# Tuning a nanobody against a helix-turn-helix protein

The target, a helix-turn-helix protein or domain from Sphingobacteriaceae: MNETYRKEMQRIALRIRKVREYKNFSQEYLATKIGISQNAYSKIELGYSKITLDRLFHIAKLLDVDTYELLASKRH

The starting nanobody: QVQLVESGGGLVQAGGSLKVSCAASGRSIRNFILAWFRQAPGKEREFVSGIFNASSTKYADSVKGRFTISRDNTKNTVSLQMDSLKPEDTAVYYCAARNLLDLGDGRFGDFDYWGQGTQVTVSS

Predicted starting complex, target first:
Amino acid sequence: MNETYRKEMQRIALRIRKVREYKNFSQEYLATKIGISQNAYSKIELGYSKITLDRLFHIAKLLDVDTYELLASKRH
Amino acid sequence: QVQLVESGGGLVQAGGSLKVSCAASGRSIRNFILAWFRQAPGKEREFVSGIFNASSTKYADSVKGRFTISRDNTKNTVSLQMDSLKPEDTAVYYCAARNLLDLGDGRFGDFDYWGQGTQVTVSS
């Protein structure tokens, strides 16, 4: 995998984690809401597993954050 | 991309109350860390109060029990209710914000956006 794409996926995962922590949601709570195990959710936040677009949209909605802000490489 | 404008400052007698507000424009502040700072003449800017997550607010020891920070994401504002005001509270009050999703730009200072300030003067 290209080093650039690996870094981008890790950034998205970190943003998801920071917003979840900011909202005081547990990993278990979000995992339950999206219908996966906590372990599977944890791998998403660590960048160990791929995220489908459907799942990304669902997480963004639950966290009340714009999906485009999660994906952005740089803010203006 | 976020502009912050403070309002509500003025002159108030010691023991009185005042509410300062900070209006944000450009984008929603719902996922921002928000804070109030103040600076009296000849002194360094100091932290007053902040909202650092959904359920956690912090206050400087000098204002605990007298000041209450709040936010209204619908109006895109953050406010500071100041009760039992003292002459020592006289300062310019600044609203500050940091986008939580900005992972790489906070190397110096915790806040990227600042208002121009509103003067609060407490007479004895």
């Amino acid at each position: 995998m290209n080093e650039t794409y690996r870094k981008e996926m890790q950034r998205i995962a970190l943003r998801i984690r920071k917003v979840r922590e900011y909202k005081n949601f547990s990993q278990e709570y979000l995992a339950t809401k999206i219908g996966i195990s906590q372990n599977a959710y944890s791998k998403i936040e660590l960048g160990y597993s791929k995220i489908t677009l459907d799942r990304l949209f669902h997480i963004a909605k639950l966290l009340d954050v714009d999906t485009y802000e999660l994906l952005a490489s740089k803010r203006h | 991309q976020v502009q912050l404008v403070e309002s509500g400052g003025g002159l108030v007698q010691a023991g009185g109350s005042l509410k300062v507000s900070c209006a944000a424009s450009g984008r929603s502040i719902r996922n921002f860390i928000l804070a109030w700072f103040r600076q009296a003449p000849g002194k360094e800017r100091e932290f007053v109060s902040g909202i650092f997550n959904a359920s956690s607010t912090k206050y400087a020891d000098s204002v605990k029990g007298r000041f209450t920070i709040s936010r209204d994401n619908t109006k895109n504002t953050v406010s500071l209710q100041m009760d039992s005001l003292k002459p020592e509270d006289t300062a310019v009050y600044y609203c500050a914000a940091r986008n939580l999703l900005d992972l790489g730009d906070g190397r110096f200072g915790d806040f990227d956006y600042w208002g121009q300030g509103t003067q609060v003067t407490v007479s004895s």

The site combines a helical face of the target, including Arg15, Lys18, Val19, Tyr22 and Lys23, with an acidic stretch containing Asp64, Asp66 and Glu69. The nanobody approaches with its three binding loops, CDR1 to CDR3. Numbering is sequential along each chain, and from here on, residues are the nanobody's unless marked as the target's.

Nothing here is measured: every structure and effect on binding is a model's prediction. Each variant is built from and compared with the parent, the best design so far, and only an improvement replaces it.

## N53S, S55A and L100V

Would the nanobody hold the target more firmly with N53S, S55A and L100V?

Prediction: Yes, more firmly.

In CDR2, the smaller Ser53 still rests against target Tyr22, while Ala55 trades serine's hydrogen bond to target Asn24 for packing. In CDR3, Val100 keeps leucine's contacts with target Lys18, Val19 and Tyr22, and Leu101 now reaches target Leu70. Smaller side chains may let the loops settle closer, though no single substitution can take the credit. This variant becomes the parent.

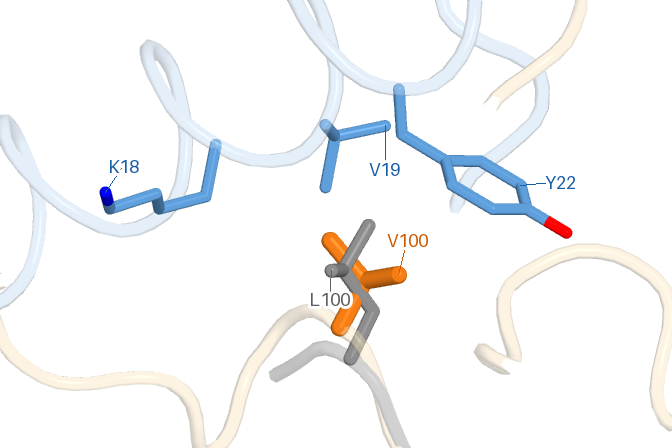
L100V beside target Lys18, Val19 and Tyr22, with the old side chain gray, the new one orange and target residues blue. In every panel, a dashed line is a polar contact in that particular model; the text follows the consensus of the predictions, so the two can differ.

## F52I, L103V and D105E

Do F52I, L103V and D105E tend to improve or spoil binding?

Prediction: They spoil it badly.

In the parent, Phe52 grazes target Tyr22, while Leu103 and Asp105 brush target Leu14 and Lys18. The variant cannot be placed reliably on the target, a loss these light contacts do not explain.

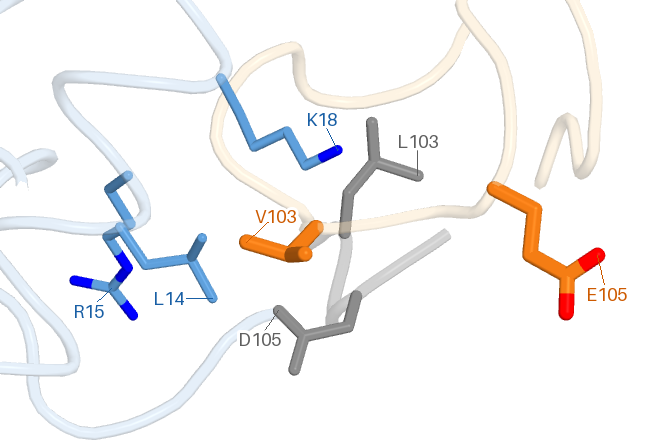
L103V and D105E near target Leu14, Arg15 and Lys18.

## N31R and N99P

Tighter or looser binding after N31R and N99P?

Prediction: Much looser.

Asn31 in CDR1 hydrogen-bonds to target Lys23 and the backbone of target Asp64, whereas Asn99 only skims target Glu69. No dependable pose emerges. Arginine may be too long to keep those bonds, and proline could distort CDR3.

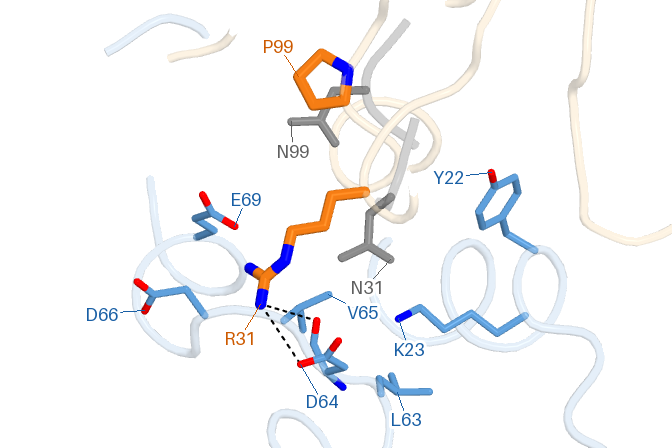
N31R and N99P with target Lys23, Asp64 and Glu69.

## A55G and T57I

Would A55G and T57I give a firmer hold?

Prediction: No, a far weaker one.

Glycine removes the methyl group that Ala55 sets against target Asn24, and may make CDR2 floppier. Thr57 has no lasting contact to lose. With the variant's position uncertain, neither substitution can be singled out.

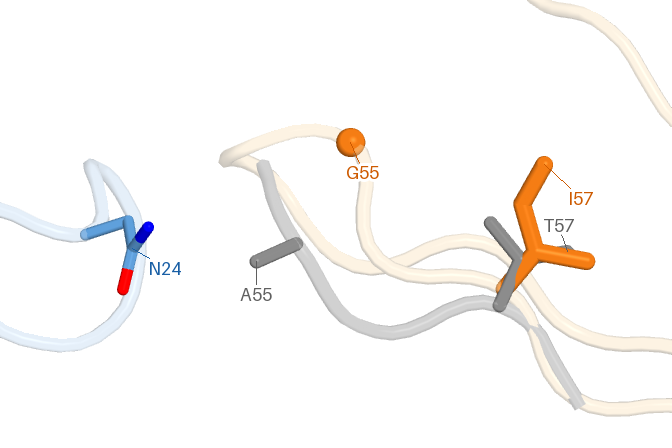
A55G and T57I near target Asn24, with the variant overlaid on the parent's pose.

## F52D, S53V and V100W

Is binding helped or harmed by F52D, S53V and V100W?

Prediction: Greatly harmed.

All three positions border target Tyr22, and the variant finds no convincing fit. Tryptophan may overfill Val100's place against target Lys18 and Val19, valine may crowd position 53, and aspartate brings a charge beside the tyrosine ring.

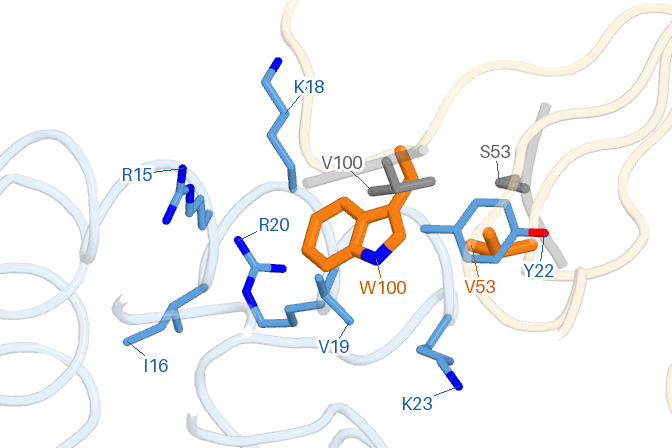
V100W and S53V overlaid on the parent's pose, near target Lys18, Val19 and Tyr22.

## F52Y, S53Y and G106E

Tighter or looser with F52Y, S53Y and G106E?

Prediction: Far looser.

A tyrosine ring probably needs more room than Ser53 has against target Tyr22, although no trustworthy pose confirms this. Phe52 meets that residue only lightly, and Gly106, with no regular target contact, could matter through loop shape.

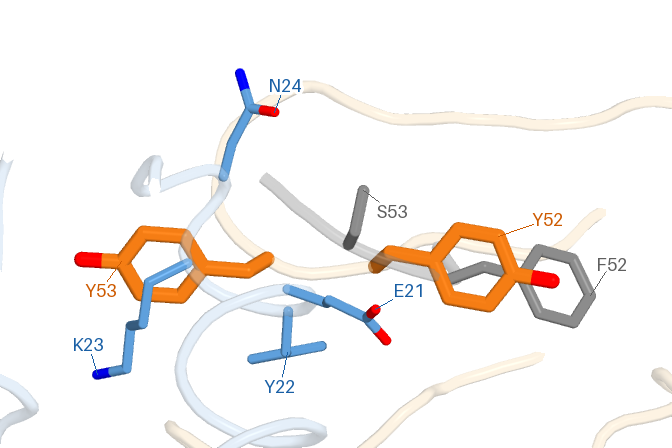
S53Y and F52Y overlaid on the parent's pose, beside target Glu21, Tyr22 and Lys23.

## N31L and L101P

Would the nanobody grip more firmly given N31L and L101P?

Prediction: No, much less firmly.

Leu31 lies against target Val65 and Glu69 but cannot make asparagine's side-chain hydrogen bonds. Pro101 still touches target Arg15 and Val19, yet loses leucine's backbone hydrogen bond to that arginine and its packing with target Val65, Glu69 and Leu70. Val100 also slips off target Val19. Asp102 gains a salt bridge to target Arg15 and contact with target Lys74, apparently too little compensation.

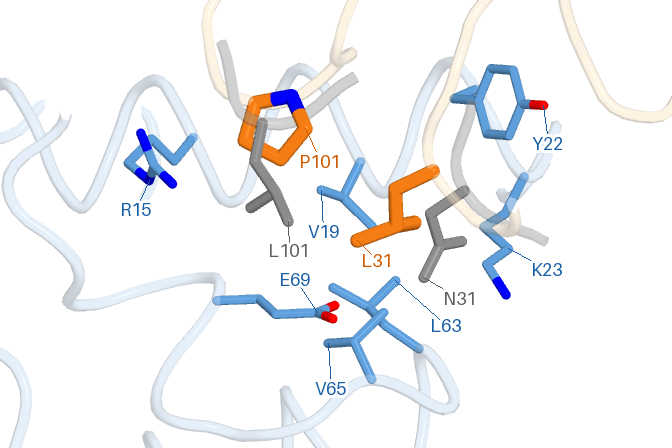
L101P and N31L with target Arg15, Val19, Val65 and Glu69.

## I33Y, N99F and D105I

Do I33Y, N99F and D105I improve binding or spoil it?

Prediction: They spoil it severely.

The original residues make only glancing contacts, Ile33 with target Tyr22, Asn99 with target Glu69 and Asp105 with target Leu14 and Lys18. Two new aromatic rings might disturb the loops, but without a reliable pose the cause is unclear.

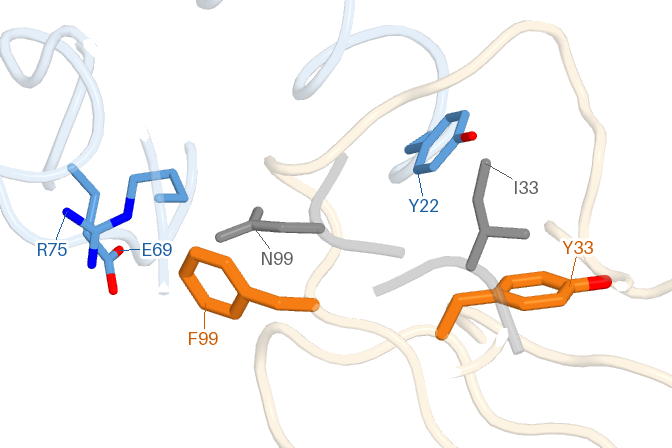
N99F and I33Y near target Tyr22, Glu69 and Arg75.

## R30K, A54L and G104R

Tighter or looser binding after R30K, A54L and G104R?

Prediction: Neither, really.

Lys30 keeps arginine's salt bridge to target Asp64 but drops the hydrogen bond to its backbone. Leu54 preserves the backbone bond to target Tyr22 and adds packing there. Arg104 grazes target Lys74, and Leu103 gains contact with target Arg11. Gains and losses may cancel, and the parent stays.

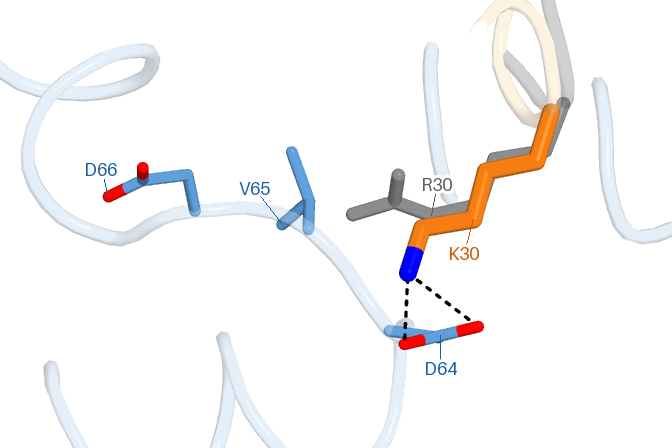
R30K beside target Asp64, Val65 and Asp66.

## S53T and Y113S

Would S53T and Y113S strengthen the hold?

Prediction: No, they weaken it greatly.

The nanobody shifts, leaving Thr53 hardly touching target Tyr22. Ile33 and Phe52 now lean on that tyrosine, but Phe32 and Ala54 lose their backbone hydrogen bonds to it. Since Tyr113 only brushes target His76 in the parent, threonine's extra methyl group is the likelier cause.

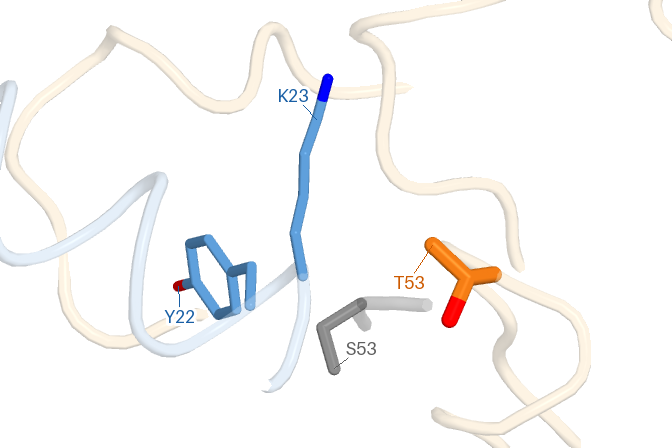
S53T near target Tyr22 and Lys23, with the parent overlaid on the new pose.

## S53T, A55S and V100L

Do S53T, A55S and V100L help or hurt binding?

Prediction: They hurt it badly.

The parent's residues contact target Tyr22, Asn24, Lys18 and Val19, while the variant has no clear placement. Two substitutions are reversions, so it differs from the starting nanobody only by threonine at 53. That again suggests a poor fit for a side chain that branches so near the backbone.

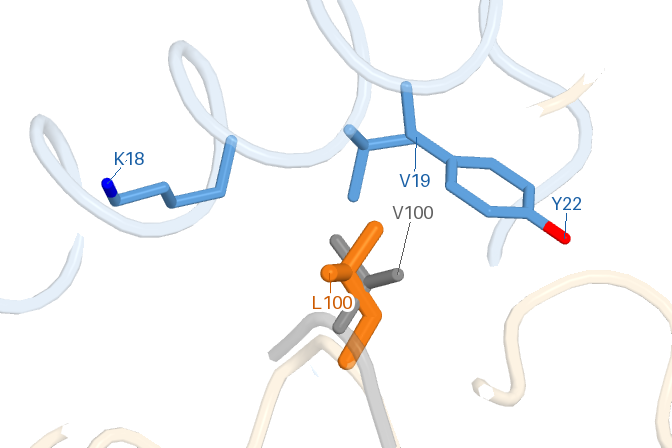
V100L beside target Lys18, Val19 and Tyr22.

## F52L, L101S and D105N

Tighter or looser with F52L, L101S and D105N?

Prediction: Much looser.

Leu101 spans target Arg15, Val19, Val65, Glu69 and Leu70, whereas Phe52 and Asp105 are peripheral. Small, polar serine probably cannot cover that patch, which may be why no credible pose appears.

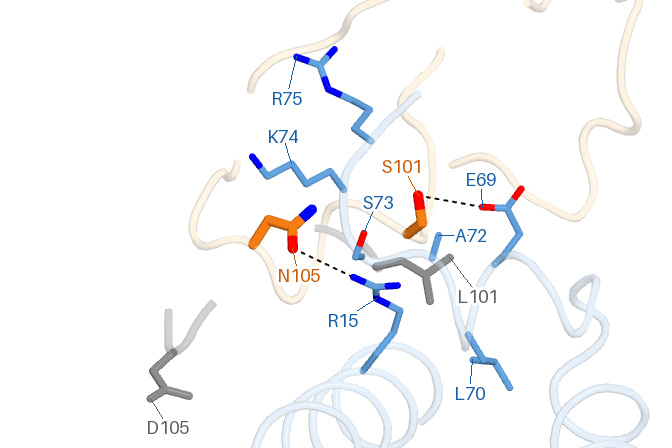
L101S and D105N with target Arg15, Glu69 and Leu70.

## S53F and N99R

Would the nanobody hold on more firmly with S53F and N99R?

Prediction: No, far less firmly.

Arginine could in principle pair with target Glu69, which Asn99 skims, but the model settles on no pose. Phenylalanine in Ser53's place fits the pattern of apparent crowding at target Tyr22.

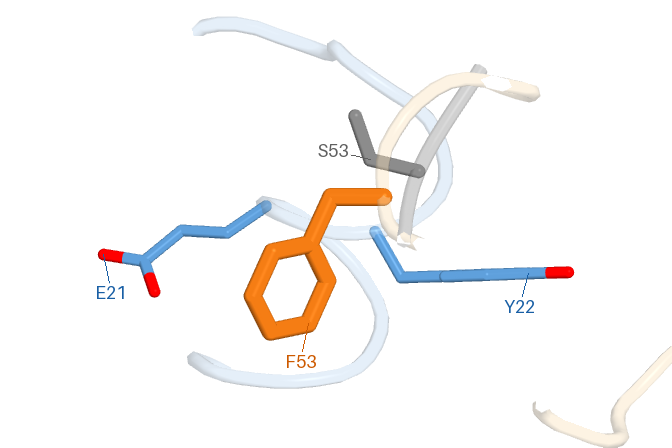
S53F beside target Glu21 and Tyr22.

## V100L, D102S and R107P

Is binding improved or spoiled by V100L, D102S and R107P?

Prediction: Badly spoiled.

Leu100 lacks valine's contact with target Lys18, and Ser102 loses aspartate's with target Arg75. The pose moves, breaking Arg30's hydrogen bond to target Asp64 and Phe32's to target Tyr22. Position 107 has no persistent contact either way, though proline might reshape CDR3.

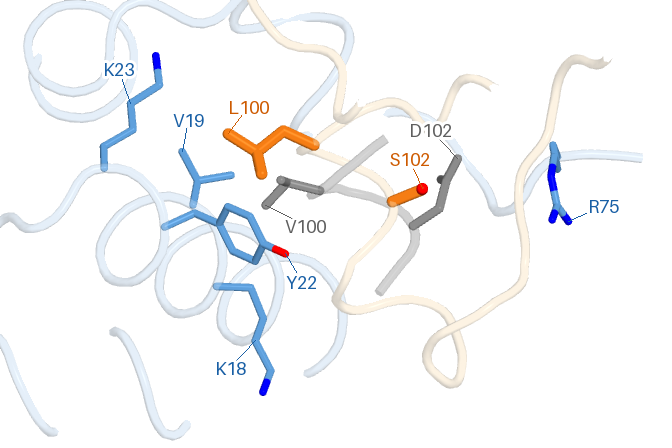
V100L and D102S with target Lys18, Val19, Tyr22 and Arg75.

## F32I and A54Y

Tighter or looser binding after F32I and A54Y?

Prediction: Looser.

Both positions keep their backbone hydrogen bonds to target Tyr22, and Tyr54 and Ile33 add packing against it. However, Leu101 loses target Leu70. Extra contact on one side may cost fit on the other.

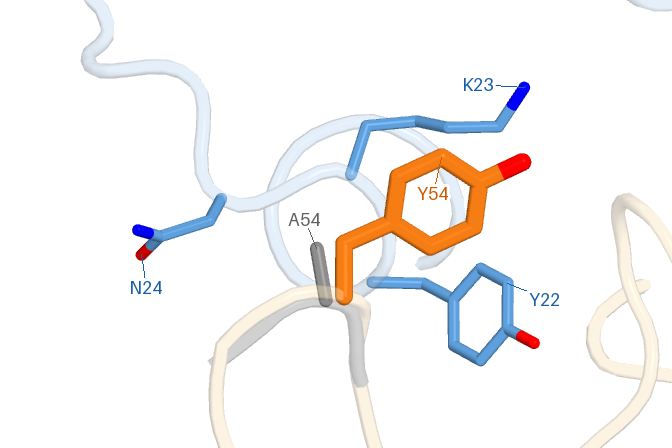
A54Y beside target Tyr22, Lys23 and Asn24.

## N99S and G104R

Do N99S and G104R tend to improve or spoil binding?

Prediction: They improve it.

Asn99 grazes target Glu69, and Gly104 target Leu14 and Lys18, but neither replacement touches the target consistently. Their contacts therefore do not explain the gain, which may come from loop shape. Both substitutions are kept.

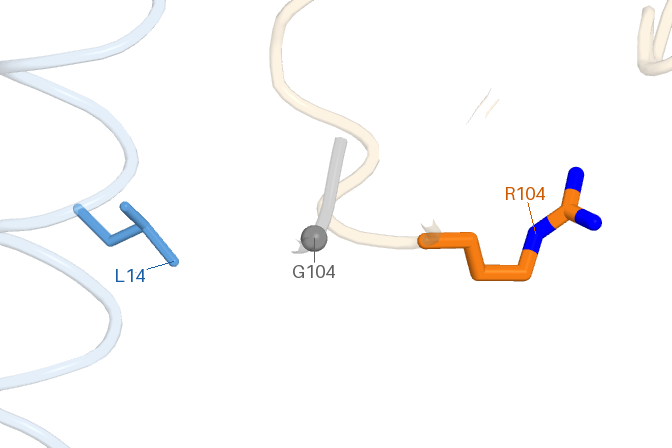
G104R near target Leu14.

## The resulting nanobody

The best design overall: QVQLVESGGGLVQAGGSLKVSCAASGRSIRNFILAWFRQAPGKEREFVSGIFSAASTKYADSVKGRFTISRDNTKNTVSLQMDSLKPEDTAVYYCAARSVLDLRDGRFGDFDYWGQGTQVTVSS

It carries N53S, S55A, N99S, L100V and G104R. It is predicted to bind far better than the starting nanobody, with moderate confidence in the modelled interface.

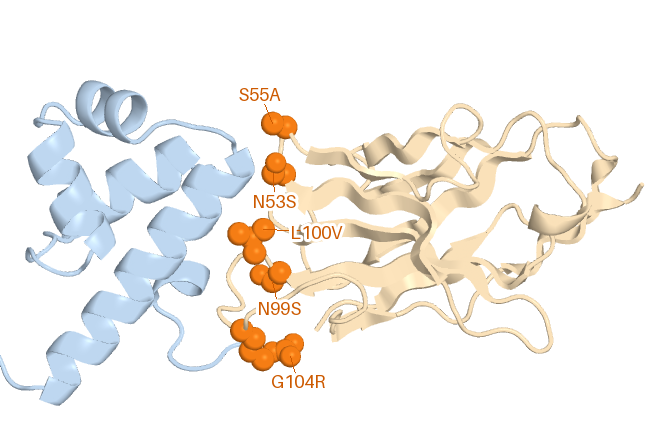
The final complex, with the target pale blue, the nanobody pale orange and the substituted side chains as orange spheres.

## What this target wants

The predictions favor a close fit around target Tyr22, with hydrogen bonds from framework Arg71 and the backbones of Phe32 and Ala54, and compact side chains nearby: Ser53, Ala55 and Val100. They favor leucines at 101 and 103 for hydrophobic packing around target Arg15, and Asp102 against target Arg75. The target's acidic stretch is met by positive Arg27 and Arg30 and hydrogen-bonding Asn31.

The predictions disfavor threonine, valine or aromatic rings at 53, larger residues at 100, proline or serine at 101, and replacing Asn31. These substitutions were all tried alongside others, so each warning is an inference.